Researcher: The target is a transposase family protein from Rhizobium: MRVLDGTSICHPGADRTTWRLHVGYDLATAQVDQLELTDIHGAENLQRLTYAPGNIVLADRYYARPRDLRPVIDAGADFIVRTGWNSLRLLQPNGDPFDLFAALAAQQEQESELKVRIHEGVKAATPLVLRLVIRRKDPQQVEAEHKRLLKDASKRGKQPDPRSLEAAKYILLLTSLPATFPPTDILTLYRFRWQIELAFKRFKSLAGLDSLPAKKPELAQAWLYARLIVAIIAEQIAGQVPDSPPSGYANPTGKPVTLASHEDRPEHHSRRHPRIAAVAGRL

The starting design is a 66-residue minibinder: SKVPEMIREEFAIAFELIKFLNKKSRRRVRRTLKNILKTMKSEGNDSDAMKLAIKYTKQLIEELAQ

Predicted complex (target, then binder):
């Protein structure tokens, strides 16, 4: 099972994205299996990965474009992607309009699913019928999300869209996995993405992407690449656990925080650089 | 002004760290570094710092092929 996520990087003094880092993580081996650094034109899409039969990709809604979902299935792979109320145009399996909010209001159980079709335009030979898995969030999660939506809208002197407030009560997952995976299993698999997202945040912090050493863009950029290369190698080493991967599940286990402990560089105290010693000690 | 020396220090760390990669991880890192090298060359950054970083990235890619 693979997780795809990305982040934006800005140099000091920039007010827009300068670079994007795309990260592929293999849950079965607990390793980063793909990294790609692109300029601002590198779109978040599922085609950043090469898929094989039996792969399951987990991704955020920004990766879930209709044109990117079908190639995953055509490769013999499956996906679980989070969706919102306005991310994809959903249809009933027969092609009729799908009223998401009417379906959510009719939801009686904590976890349920519906068959939906995505609108792919007129070029699709066979309709792509998928499972929409629905879970009600806990009240605390809803309150936290409503607070965030109100804060974001307030920055623009606006109120949040009522549809966003209603959708925030639910977790919506779109999957190609067969019915042999009940909604509980789909939701359990997707929760690993959140744990790996924390590991990706740690990786980005360890690379020092928020504390560049120079104001000149050319110098900062050159250093960024050097730092990123070290962080990539260190994360690969940290992901090389010498045990067999657990059979039948993916777990974001054992993410070491080795590089963060060396941001205070006691330059005169180590014959081996502390960042190297920490990584070597894990092996 | 100190950035080139900082780059040398980072790459010195990188050259030591690759010694701990297994065969599978060496292939993955090598592929990732090839992609990074493309992006570095496309930036139009002609500074001596970037030329140095490109030089060391090429050396890492070669080392990982062994």
């Amino acid at each position: 099972m693979r997780v795809l996520d990305g982040t934006s990087i800005c140099h000091p003094g920039a007010d827009r994205t300068t670079w994007r880092l795309h990260v592929g993580y293999d849950l079965a081996t607990a390793q980063v299996d793909q990294l790609e650094l692109t300029d601002i034109h590198g779109a978040e899409n599922l085609q950043r990965l090469t898929y094989a039969p039996g792969n399951i990709v987990l991704a955020d809604r920004y990766y879930a474009r209709p044109r990117d979902l079908r190639p995953v299935i055509d490769a013999g792979a499956d996906f679980i992607v989070r969706t919102g109320w306005n991310s994809l145009r959903l249809l009933q399996p027969n092609g009729d309009p799908f009223d998401l909010f009417a379906a959510l209001a009719a939801q009686q159980e904590q976890e349920s699913e519906l068959k939906v079709r995505i609108h792919e335009g007129v070029k699709a030979a066979t309709p792509l019928v998928l499972r929409l898995v629905i879970r009600r969030k806990d009240p605390q999660q809803v309150e936290a999300e409503h607070k965030r939506l109100l804060k974001d809208a307030s920055k623009r002197g606006k109120q949040p869209d009522p549809r966003s407030l209603e959708a925030a009560k639910y977790i919506l997952l779109l999957t190609s996995l067969p019915a042999t995976f009940p909604p509980t299993d789909i939701l359990t698999l997707y929760r690993f993405r959140w744990q790996i997202e924390l590991a990706f945040k740690r990786f980005k912090s360890l690379a020092g992407l928020d504390s560049l050493p120079a104001k000149k863009p050319e110098l900062a950029q050159a250093w960024l690449y050097a730092r990123l290369i070290v962080a990539i190698i260190a994360e690969q080493i940290a992901g090389q656990v010498p045990d067999s991967p657990p059979s039948g599940y993916a777990n974001p286990t054992g993410k070491p925080v080795t590089l963060a402990s060396h941001e205070d560089r006691p330059e005169h105290h180590s014959r081996r650089h502390p960042r190297i010693a920490a990584v070597a000690g894990r092996l | 002004s100190k950035v080139p020396e900082m780059i040398r220090e980072e790459f010195a760390i990188a050259f030591e760290l690759i010694k701990f990669l297994n065969k599978k991880s060496r292939r993955r890192v090598r592929r990732t570094l090839k992609n990074i090298l493309k992006t570095m060359k496309s930036e139009g950054n002609d500074s001596d710092a970037m030329k140095l970083a490109i030089k060391y990235t090429k050396q890492l890619i070669e080392e990982l092929a062994q």

How does it sit?

Modeller: The structures and binding effects here all come from computation, and none is an experimental measurement. The binder lays its first two helices along a largely hydrophobic helix of the target. Binder I7, F11, L17 and I36 cover target residues from A222 to I237, and the third helix adds M50 and T57. Binder E10 forms salt bridges with target R227 and R275. Each step starts from the best design so far, and its mutations carry forward only if they improve the prediction.

Researcher: What do I13->Y and N22->H do?

Modeller: They are predicted to be neutral. In the first helix, I13 touches target V230, H273 and I276, while the bulkier tyrosine keeps only V230. Loop residue 22 hydrogen-bonds to target Q240 through its backbone, which histidine can do too.

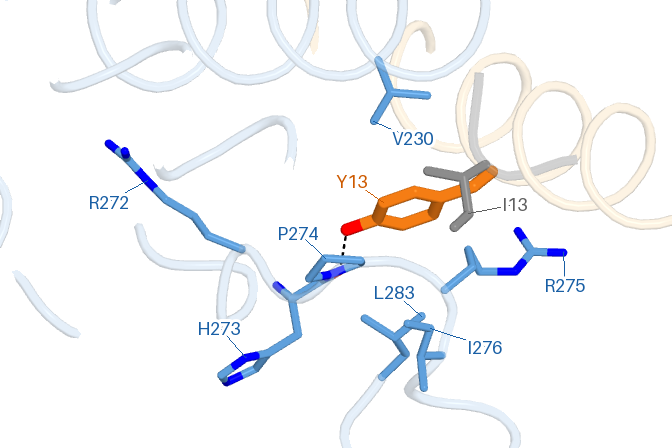
I13->Y, with the old side chain in gray, the new one in orange, and target residues including V230, H273 and I276 in blue. The close-ups each come from a single predicted structure, whose polar contacts are dashed; only those that persist from model to model count as bonds in the text.

Researcher: And F11->V with E16->D, both in the first helix?

Modeller: Binding is expected to stay about the same. Valine loses the ring's contacts with target A226 and I229, while aspartate still reaches target I276. The contacts don't explain why losing the ring costs so little.

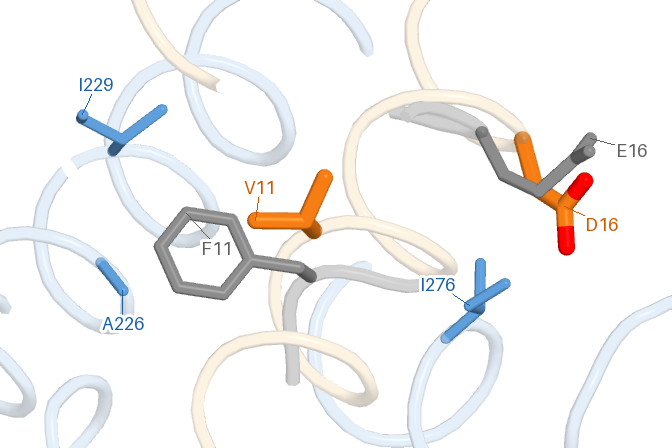
F11->V and E16->D beside target A226, I229 and I276.

Researcher: What about L17->W and R28->T?

Modeller: This step is predicted to be neutral, although the pose shifts. Tryptophan keeps leucine's contacts with target I237, I276 and V279 but loses I233. In the second helix, threonine trades arginine's hydrogen bond to target Q31 for packing against target T29 and Q31.

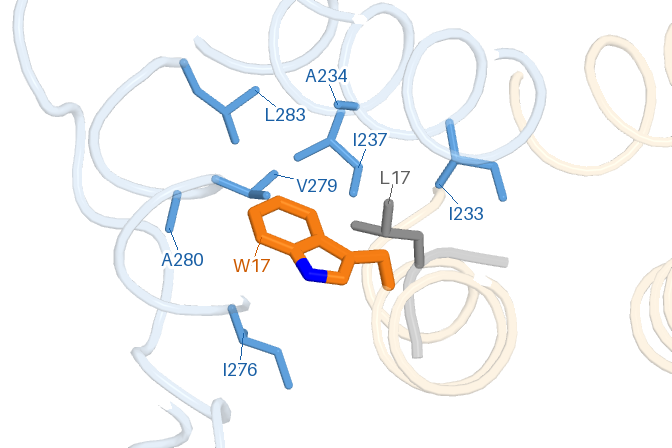
L17->W among target residues including I233, I237, I276 and V279.

Researcher: How do F20->K and I36->V fare?

Modeller: The result is expected to be neither a stronger nor a weaker binder. Lysine retains the contact with target I237 and the backbone hydrogen bond to Q240, its carbon chain perhaps standing in for the ring. The smaller valine still meets target Y225 and I229.

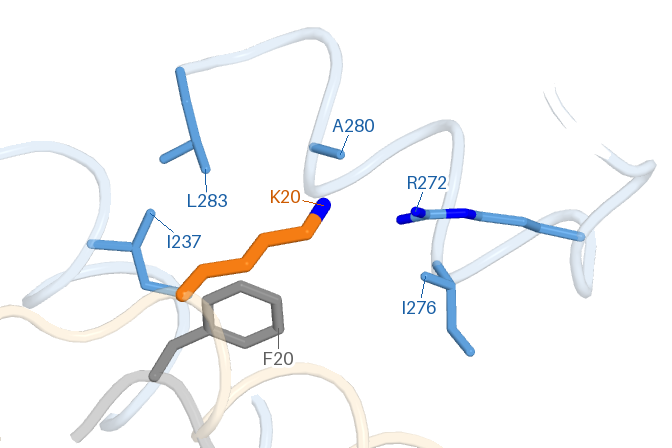
F20->K near target I237, I276 and A280.

Researcher: What happens with I7->V and L17->I?

Modeller: The predicted effect is neutral. Both stay hydrophobic but cover less. Valine keeps target A222 and W223 and loses A226, while isoleucine keeps target I233 and I237 and loses I276 and V279.

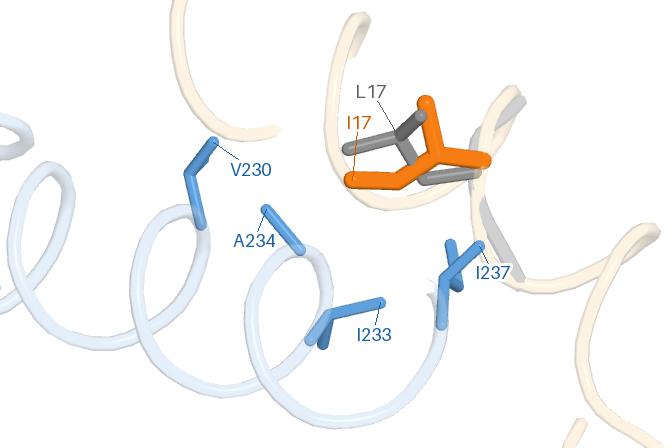
L17->I by target I233 and I237, with the old binder overlaid on the new pose.

Researcher: And M40->V with M50->L?

Modeller: The pair is predicted to be neutral. Valine still rests against target Y225. In the third helix, the shorter leucine touches only target A222, where methionine also reaches Q221 and Y225.

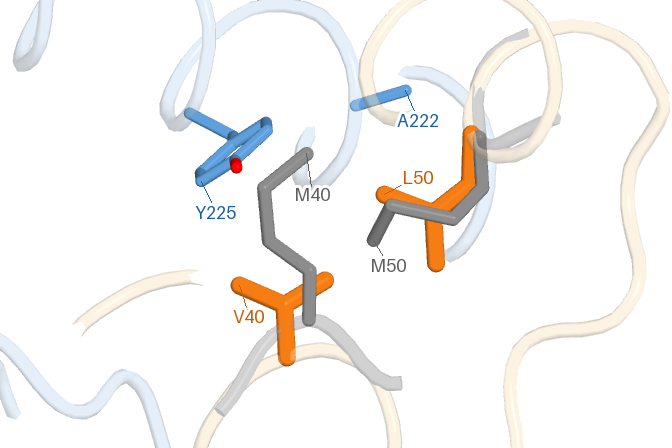
M40->V and M50->L by target A222 and Y225, with the old binder superimposed on the new pose.

Researcher: What about I7->L and R28->M?

Modeller: Expected binding is essentially unchanged. Leucine, like valine at this position, holds target A222 and W223 but loses A226. Methionine lacks arginine's hydrogen-bond donors and simply lies against target Q31.

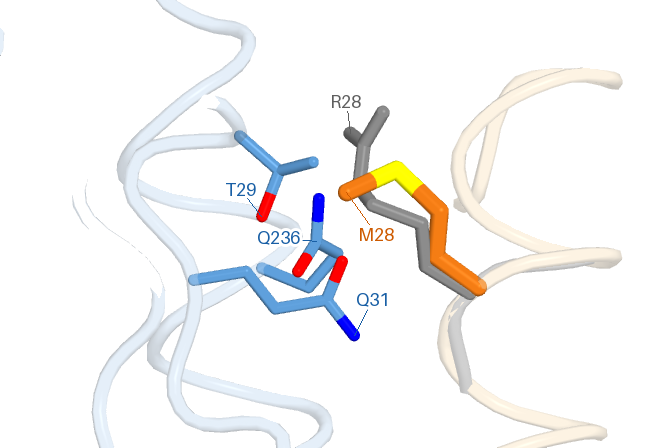
R28->M near target T29, Q31 and Q236, with the old binder overlaid on the new pose.

Researcher: How about A14->L with E16->P?

Modeller: Together they are predicted to be neutral. Alanine only grazes target V230 and I233, whereas leucine packs against both and I229. Proline, which tends to disrupt helices, loses target I276, and neighbouring binder L17 loses target I233 and I237. A gain and a loss may cancel, but this step cannot separate them.

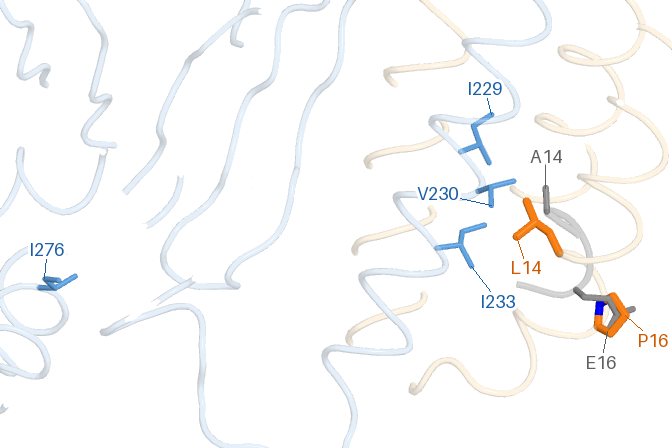
A14->L and E16->P with target I229, V230, I233 and I276.

Researcher: What do L21->T and R28->N do?

Modeller: The design is expected to bind about as well as before. In the loop, leucine touches target I233, Q236 and I237, and the smaller, more polar threonine keeps only I237. Asparagine loses the hydrogen bond to target Q31 and hardly reaches the surface.

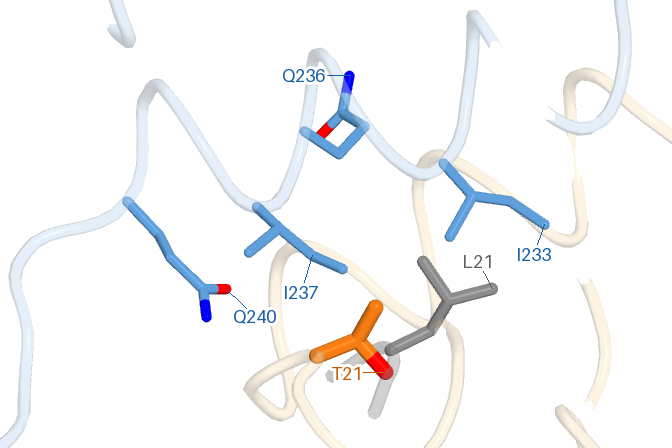
L21->T beside target I233, Q236, I237 and Q240.

Researcher: And R28->K with E43->Q?

Modeller: The prediction is neutral, so the starting design remains the best design so far. Lysine gives up the bond to target Q31 and leans on target T29. At the end of the second helix, glutamine keeps glutamate's packing against target Q221 and Y225 but hydrogen-bonds only to Q221.

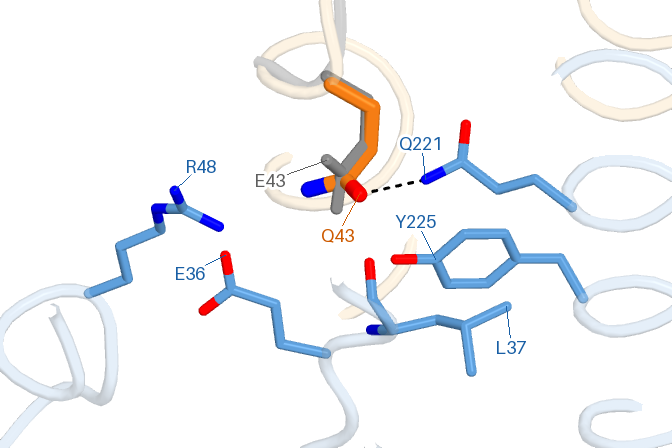
E43->Q near target Q221 and Y225, with the old binder placed on the new pose.

Researcher: What about I36->M and M40->F?

Modeller: These are predicted to be neutral. Methionine touches the same target residues as isoleucine, Y225 and I229, and phenylalanine stays on Y225. Neither finds a new partner, and nearby binder E43 loses its hydrogen bond to that tyrosine.

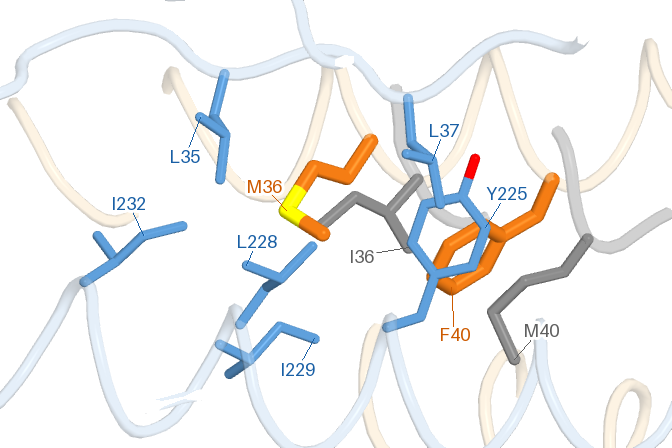
I36->M and M40->F among target residues including L35, Y225 and I229.

Researcher: How do T39->R and E43->Q fare?

Modeller: This design is expected to be a stronger binder, and it becomes the best design so far. Threonine touches target Y225, whereas the long, positive arginine reaches a target strand to form a salt bridge with E36. It also packs against target R48 and hydrogen-bonds to its backbone. Glutamine keeps the bonds to target Q221 and Y225, and binder S25 gains one to target Q236. Since E43->Q is neutral alongside R28->K, position 39 is a plausible source of the gain, but neither mutation appears alone.

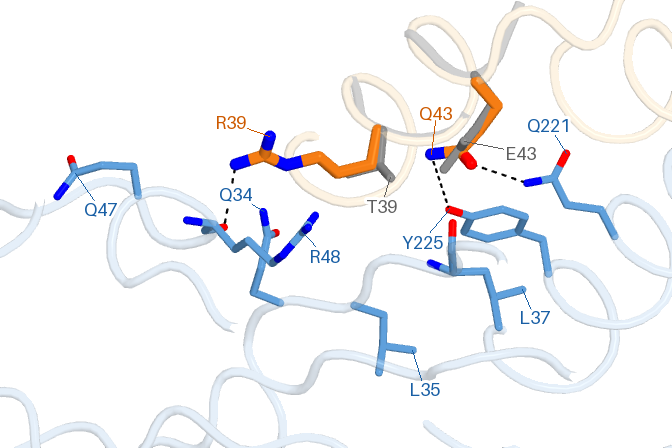
T39->R and E43->Q near target R48, Q221 and Y225, with the old binder overlaid on the new pose.

Researcher: From that design, what do V29->T and R39->D do?

Modeller: They are predicted to be neutral, so binder V29 and R39 stay. Threonine only brushes target Q236, which valine packs against. Aspartate replaces the salt bridge with a like charge near target E36, but hydrogen-bonds to target Y225 and the backbone of L37. Binder N35 and Q43 also gain bonds to the strand's backbone. These may compensate, which suggests that the salt bridge is just one way to engage this patch.

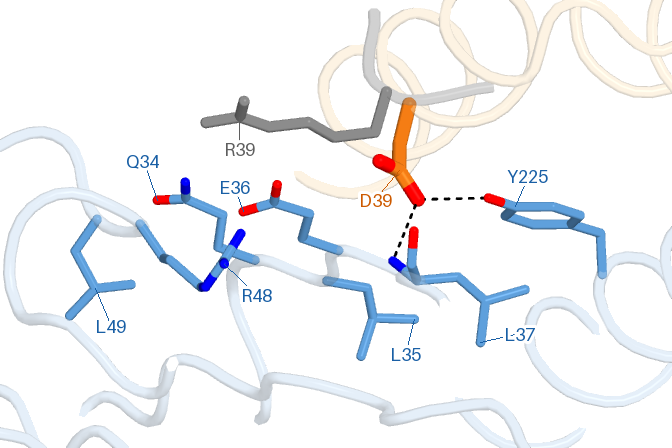
R39->D beside target E36, L37, R48 and Y225.

Researcher: And I18->R with A53->V?

Modeller: The pair is predicted to be beneficial, and both mutations are kept. In the third helix, valine settles against target A222, which alanine scarcely reaches. In the first, arginine largely gives up isoleucine's contact with target I233. Binder Q43 gains a hydrogen bond to the backbone of target L37 while losing its packing against Q221 and Y225. Valine may fill a small gap, but the credit cannot be assigned to either mutation.

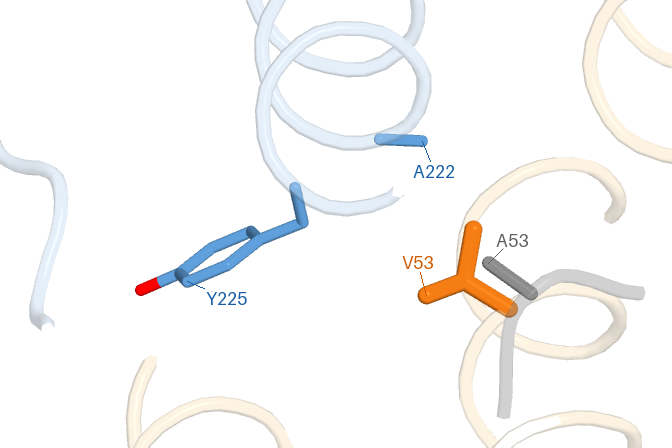
A53->V next to target A222 and Y225.

Researcher: Which design is best overall?

Modeller: The one carrying I18->R, T39->R, E43->Q and A53->V: SKVPEMIREEFAIAFELRKFLNKKSRRRVRRTLKNILKRMKSQGNDSDAMKLVIKYTKQLIEELAQ

It is expected to be a far stronger binder than the starting design, and its interface is predicted with confidence.

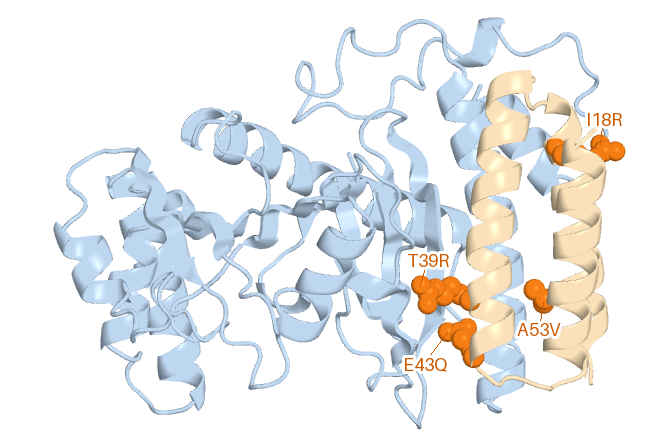
The whole final complex, with the target in pale blue, the binder in pale orange and the side chains that differ from the start as orange spheres.

Researcher: So what does this target want from a binder?

Modeller: The predictions favor hydrophobic cover along the target helix from L219 to I237, supplied by binder positions including 3, 7, 13, 17, 21, 36, 40 and 50. Many of these accept other sizes, and such swaps bring no clear gain. Polar contacts frame that cover: an acidic residue at binder 10 meets target R227 and R275, and the backbone at 20 and 22 bonds to target Q240, though no step removes these contacts to test them.

The predicted gains come in pairs. One is arginine at 39 with glutamine at 43, polar side chains that in the best design reach the target strand at E36 and L37. The other is valine at 53, against target A222, with arginine at 18.

No step is predicted to be deleterious, so what to avoid is an inference. Proline within the first helix coincides with lost packing, and aspartate at 39 faces a like charge, but both are tolerated in their pairs. Varying binder 28 shows no predicted benefit in any combination tried.